Designing a minibinder against a PadR family regulator

The target is a PadR family transcriptional regulator from Actinomycetes.

Target sequence: MGVKITVPVARVLAALLAEPDGEHYGLRLMQQTGLASGTLYPVLTRLQHAGWATARWEDLDPVEAGRPARRYYQLTAEGVTSATAVLAELRAGTTVTRSTAASTRARPAW

Starting binder sequence: SEEKYREIIRKSFDNFERWAEAHIERNLKKGTPVEEILRKIDKNYEEMLINIYGALYELRQEELAQ

A model of the two together, with the target as the first chain:
């Protein structure tokens, strides 16, 4: 079950892996990745179809919690393992393969 | 189906309305400036729309994958 790796996908995976056991919601993910909703949600859906992430509505009394319910996304166990491997391979590739031709502004800082 | 789309929207707006009514009532009693009350409503409304977008997008992709 593969996920094509693009820059937006890598950004979303990095944001999710910052808290691999955590629950993430769209507004926060948009802030963390810099992606608009029209780019974020296709990525999240691909991750769900690959079995790397799940989505659910929060079961919340909004009056008691002091905020509306959110739609949460969370990595599966497979997703944590797979995303970690993919990002490690991407970083190794950008250090060896891309840096032989890249300028100094091409950095793996994200 | 259309009914699943309508359900997502309806539940989201109902959830927001319940929060907003309590937020307004509580903060008026506390004397919170109206601008601050409205700012929080605006912020949470924007977040609700983002959640709806995601849920509807996912539902559409599930239907297209069938």
């Amino acid at each position: 079950m593969g996920v094509k790796i693009t820059v937006p996908v890598a950004r979303v995976l990095a944001a999710l892996l910052a808290e691999p056991d955590g629950e993430h919601y769209g507004l926060r993910l948009m802030q963390q990745t810099g992606l608009a909703s029209g780019t974020l949600y296709p990525v999240l859906t691909r991750l769900q179809h690959a079995g790397w992430a799940t989505a659910r509505w929060e079961d919340l009394d909004p009056v008691e919690a002091g905020r509306p319910a959110r739609r949460y996304y969370q990595l599966t166990a497979e997703g944590v393992t797979s995303a970690t491997a993919v990002l490690a391979e991407l970083r190794a590739g950008t250090t060896v393969t891309r840096s032989t031709a890249a300028s100094t502004r091409a950095r793996p800082a994200w | 189906s259309e009914e699943k789309y309508r359900e997502i929207i309806r539940k989201s707006f109902d959830n927001f309305e319940r929060w907003a009514e309590a937020h307004i009532e509580r903060n008026l009693k506390k004397g919170t400036p109206v601008e601050e009350i409205l700012r929080k409503i605006d912020k949470n409304y924007e977040e609700m729309l983002i959640n709806i977008y995601g849920a509807l997008y996912e539902l559409r992709q599930e239907e297209l994958a069938q």

All structures and binding outcomes here are predictions from a modelled interface, not measurements.

Problem: What follows from A to E at position 22, in the binder's first helix?

Solution: The modelled interface deteriorates sharply. E22 still touches target V63, but binder N15 loses its hydrogen bond to the target's A69 backbone, and contacts along that loop rearrange. A charged group probably sits poorly against hydrophobic valine. The parent sequence stays.

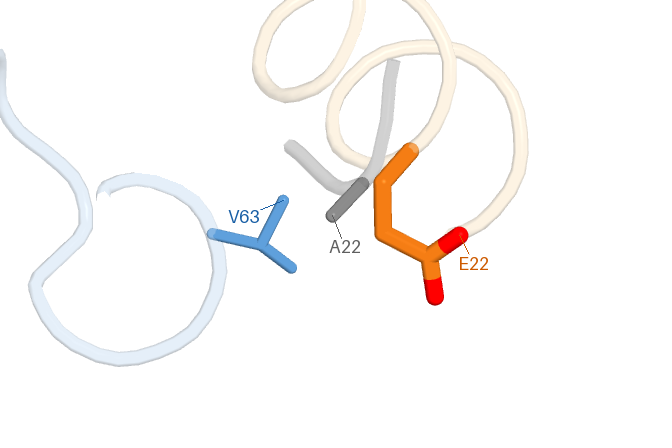
A to E at position 22 beside target V63, with the old side chain gray, the new one orange and the target blue. Each close-up shows one of several predicted models, with close polar atoms joined by dashes; a bond that most other predictions lack is treated as absent in the text.

Problem: How does I to L at position 50, in the second helix, fare?

Solution: It scores above the starting design and becomes the parent sequence. Leucine gives up isoleucine's packing against target G26 and Y41, but keeps L27, M30 and the backbone hydrogen bond to Y41. Binder A55 also reaches target R71. Leucine's shape may suit this hydrophobic patch better.

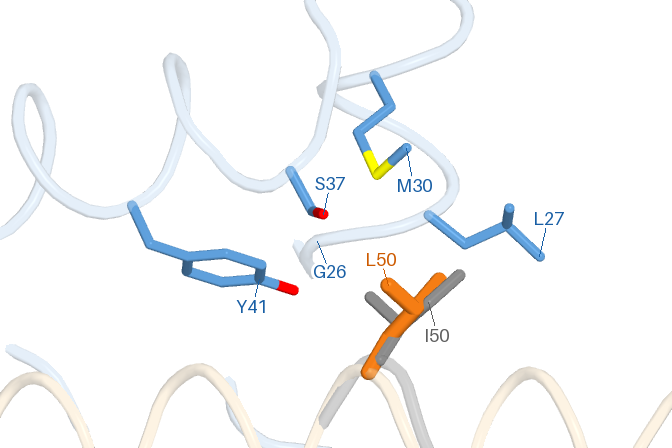
I to L at position 50, with target L27, M30 and Y41.

Problem: What does Y to F at position 53 do?

Solution: The prediction holds level, and Y53 stays. Removing the hydroxyl costs the contact with target S37, while the ring still lies against target Y41, suggesting that the ring is the useful part.

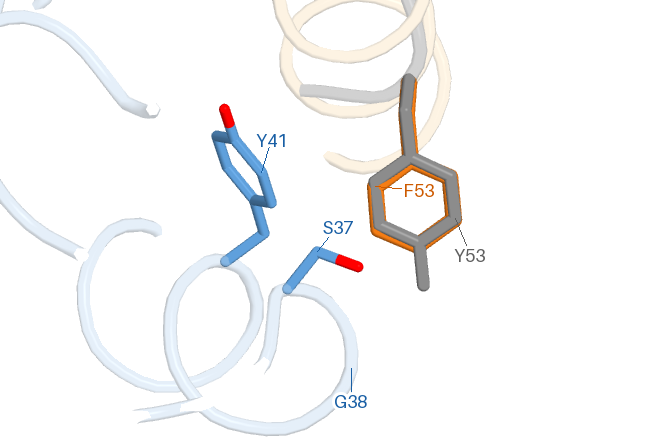
Y to F at position 53, with target S37, G38 and Y41.

Problem: What about R to A at position 39 with E to V at position 46?

Solution: The design scores about the same and is set aside. Neither second-helix position keeps up contact with the target, before or after.

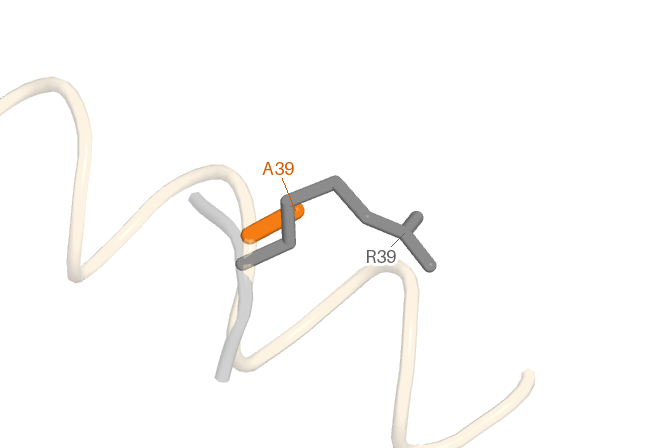
R to A at position 39, with no target residue near enough to draw.

Problem: How do L to S at position 50 and Y to V at position 57 fare together?

Solution: They are expected to hurt, and both are dropped. Serine keeps the backbone hydrogen bond to target Y41 but loses L27 and M30. Valine touches Y41 but, unlike tyrosine, misses target P42 and T45. Lost packing is the likely cause, though the blame cannot be divided.

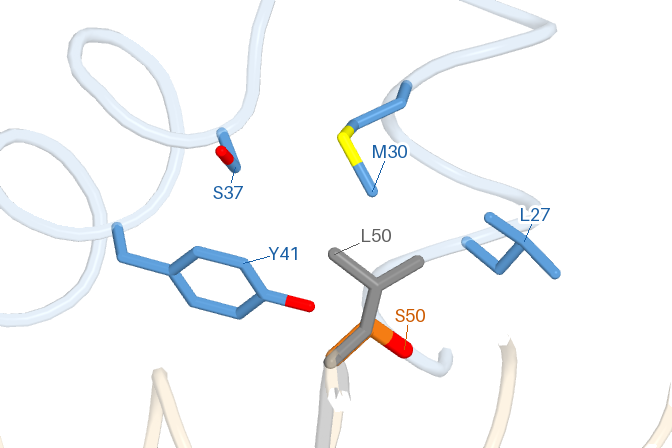
L to S at position 50, with target L27, M30 and Y41.

Problem: What comes of R to M at position 18, in the first helix?

Solution: Predicted binding hardly moves, so R18 remains. Methionine keeps contact with target P62 but loses V63 and the salt bridge to D61. That charge pair appears dispensable.

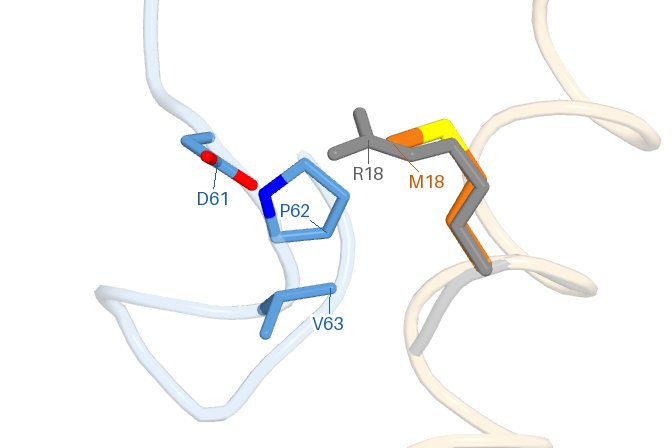
R to M at position 18, with target D61, P62 and V63.

Problem: What happens with A to Y at position 55?

Solution: The design scores below the parent sequence and is dropped. Tyrosine meets the same target residues as alanine, W57 and R71. Elsewhere some contacts form, but binder N15 and W19 lose hydrogen bonds to the target backbone at A69 and G66. The bulky ring may shift the binder's seating.

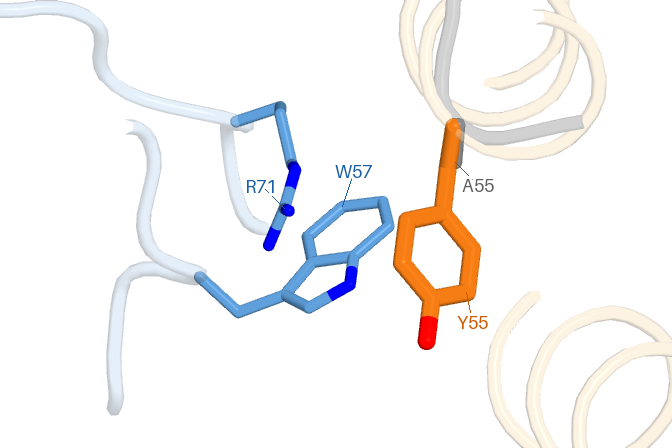
A to Y at position 55, with target W57 and R71.

Problem: How does a design fare with R to K at position 26, Y to W at position 57 and E to R at position 58?

Solution: It scores far below the parent sequence, which stands. The model cannot place this binder reliably, so its contacts are unknown. In the parent, Y57 rests on target Y41, P42 and T45, while E58 hydrogen-bonds to Q48 and Y73 and pairs with R71. Arginine facing R71 could be repelled, but no replacement is tested alone.

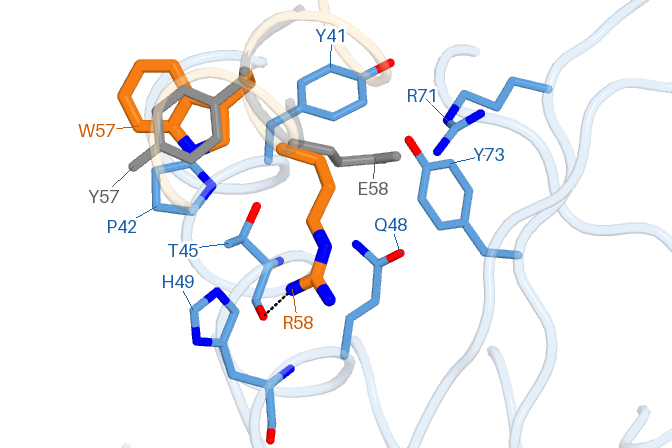
E to R at position 58 and Y to W at position 57, with target Y41, T45, Q48, R71 and Y73.

Problem: What is the effect of Q to L at position 61, late in the second helix?

Solution: It is expected to hurt badly, and Q61 stays. Leucine touches target T45 as glutamine does, while binder E58 loses its packing against target Y73. This spot may prefer a polar side chain, but the contacts do not explain so large a drop.

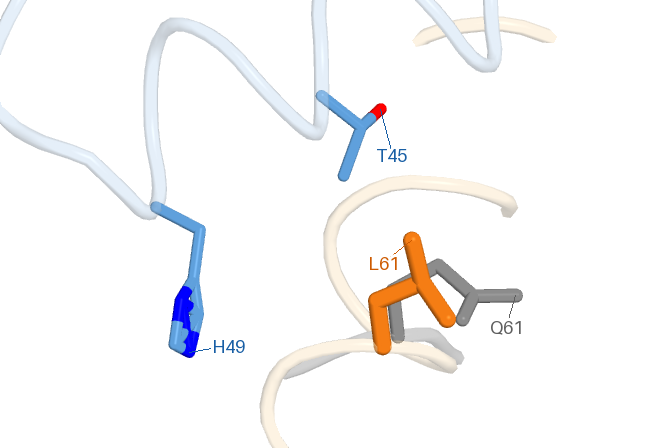
Q to L at position 61, with target T45 and H49.

Problem: What results from S to A at position 12 with N to Y at position 44?

Solution: The modelled interface improves, and both enter the parent sequence. Position 12 only grazes target W57 either way. Y44 keeps asparagine's contact with target P68 and adds R67. Aromatic rings lie well against proline and arginine, making Y44 the likelier contributor, though it is not isolated.

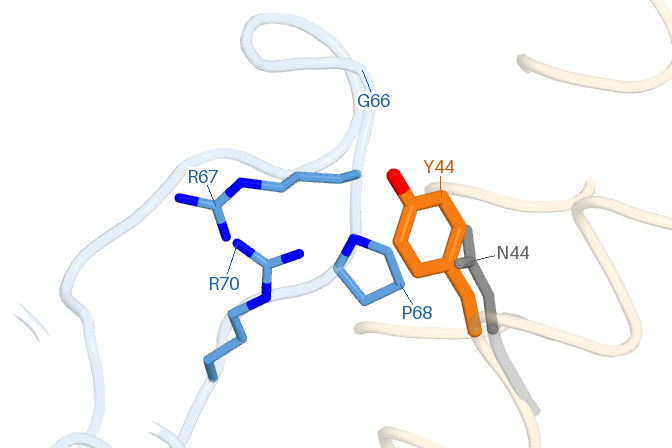
N to Y at position 44, with target R67 and P68.

Problem: And E to A at position 62?

Solution: The prediction is essentially unchanged, and the parent sequence is kept. Glutamate has no lasting target contact, and alanine merely brushes target H49.

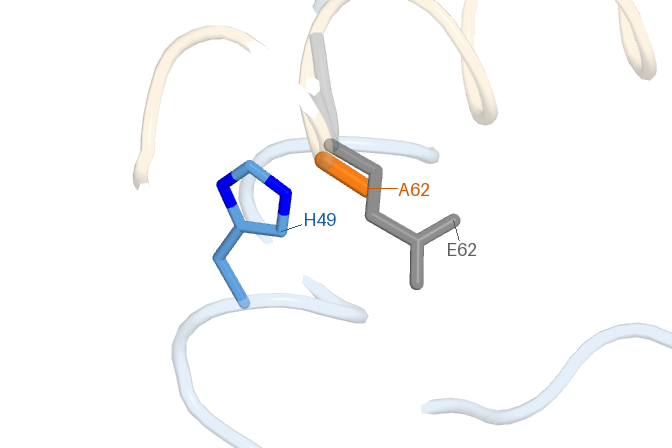
E to A at position 62, with target H49.

Problem: Where does I to M at position 8, early in the first helix, lead?

Solution: The modelled interface deteriorates, so I8 stays. Methionine settles against target W57, which isoleucine only skims. The added contact does not explain the decline.

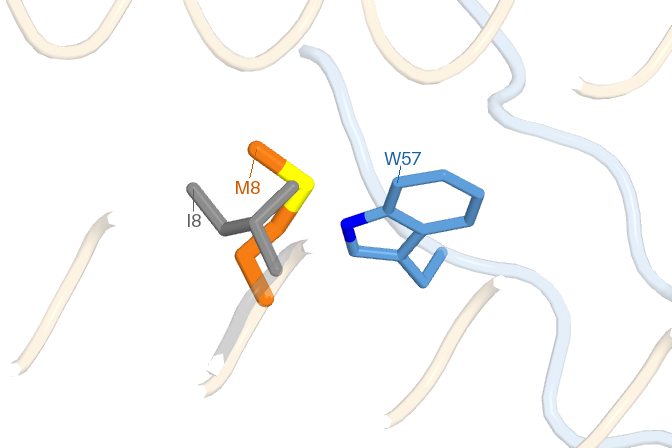
I to M at position 8, with target W57.

Problem: How does A to T at position 22 compare?

Solution: It scores level with the parent sequence and is not adopted. Threonine keeps the contact with target V63, although binder W19 loses target P62 and binder R26 loses a hydrogen bond to the V63 backbone. The site seems to accept a small neutral residue more readily than glutamate.

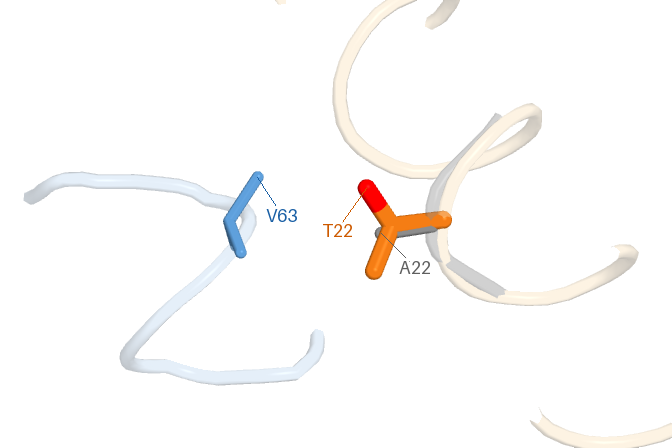
A to T at position 22, with target V63.

Problem: What do E to K at position 21, N to D at position 51 and E to A at position 62 do together?

Solution: They are expected to help, and all pass into the parent sequence. D51 keeps asparagine's packing on target W57, R70 and R71 and its hydrogen bond to the R71 backbone. Its negative charge may suit those arginines, although binder K43 now also sits near the like-charged R70. Position 21 stays clear of the target, and A62, neutral alone earlier, grazes H49. D51 is a plausible but unproven source of the gain.

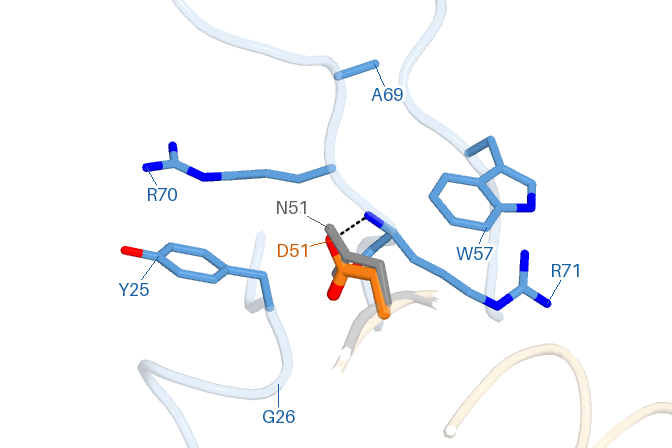
N to D at position 51, with target W57, R70 and R71.

Problem: What follows from R to K at position 26 with E to R at position 35?

Solution: The modelled interface holds steady, and neither is kept. Lysine loses arginine's hydrogen bond to the target's V63 backbone, apparently at little cost. Position 35 remains away from the interface.

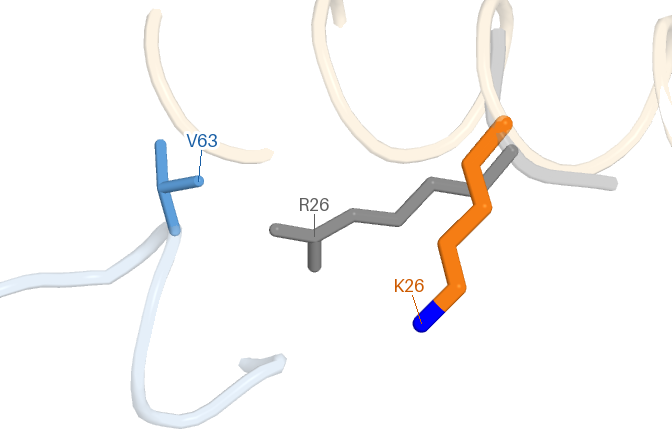
R to K at position 26, with target V63.

Problem: What about R to W at position 26, E to R at position 47 and E to K at position 58?

Solution: The design scores far below the parent sequence and is discarded, with no trustworthy bound arrangement. In the parent, E47 and E58 form salt bridges with target R70 and R71. Reversing both charges plausibly turns attraction into repulsion, though W26 may contribute too.

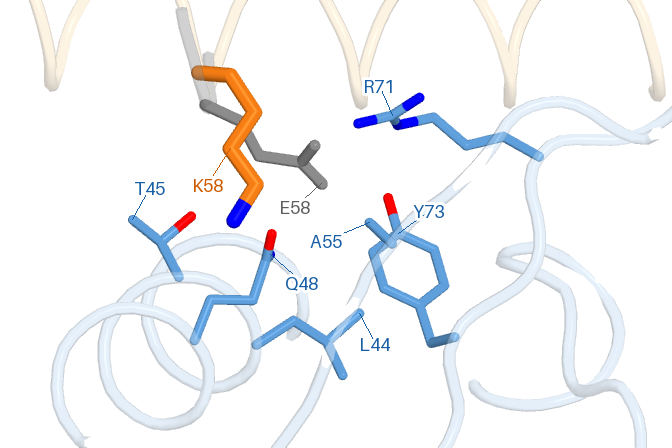
E to K at position 58, laid onto the parent's pose, with target Q48, R71 and Y73.

The best design overall is the one that introduces K21, D51 and A62, while carrying A12, Y44 and L50. It scores far above the start, with a confidently modelled interface.

Final binder sequence: SEEKYREIIRKAFDNFERWAKAHIERNLKKGTPVEEILRKIDKYYEEMLLDIYGALYELRQAELAQ

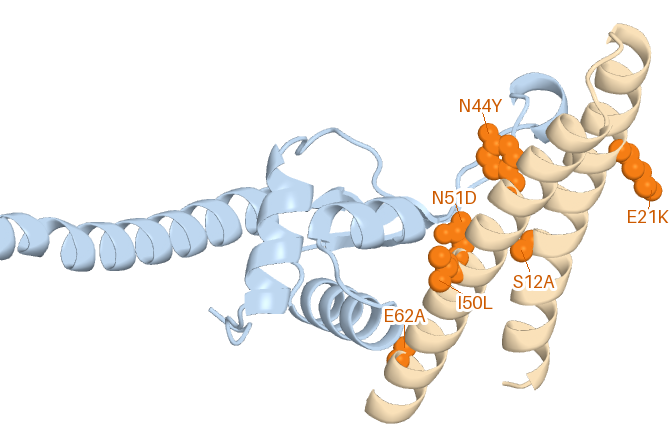
The final complex, with the target pale blue, the binder pale orange and side chains that differ from the start as orange spheres.

The predictions favor a second helix that combines hydrophobic packing with negative charge. Binder L50 covers target L27 and M30, aromatic residues at 53 and 57 meet target Y41, and Y44 lies on target R67 and P68. Acidic side chains at binder positions 47, 51 and 58 face target R70 and R71, though their individual worth is untested. On the first helix, N15 and W19 hold the target's loop from G66 to A69, while a small neutral residue at 22 meets V63.

They also favor keeping binder I8, a small residue at 55 and glutamine at 61. Avoid glutamate at 22, shrinking 50 and 57 together, and positive charge at 47 or 58, which appears only in combined designs predicted to fare very poorly.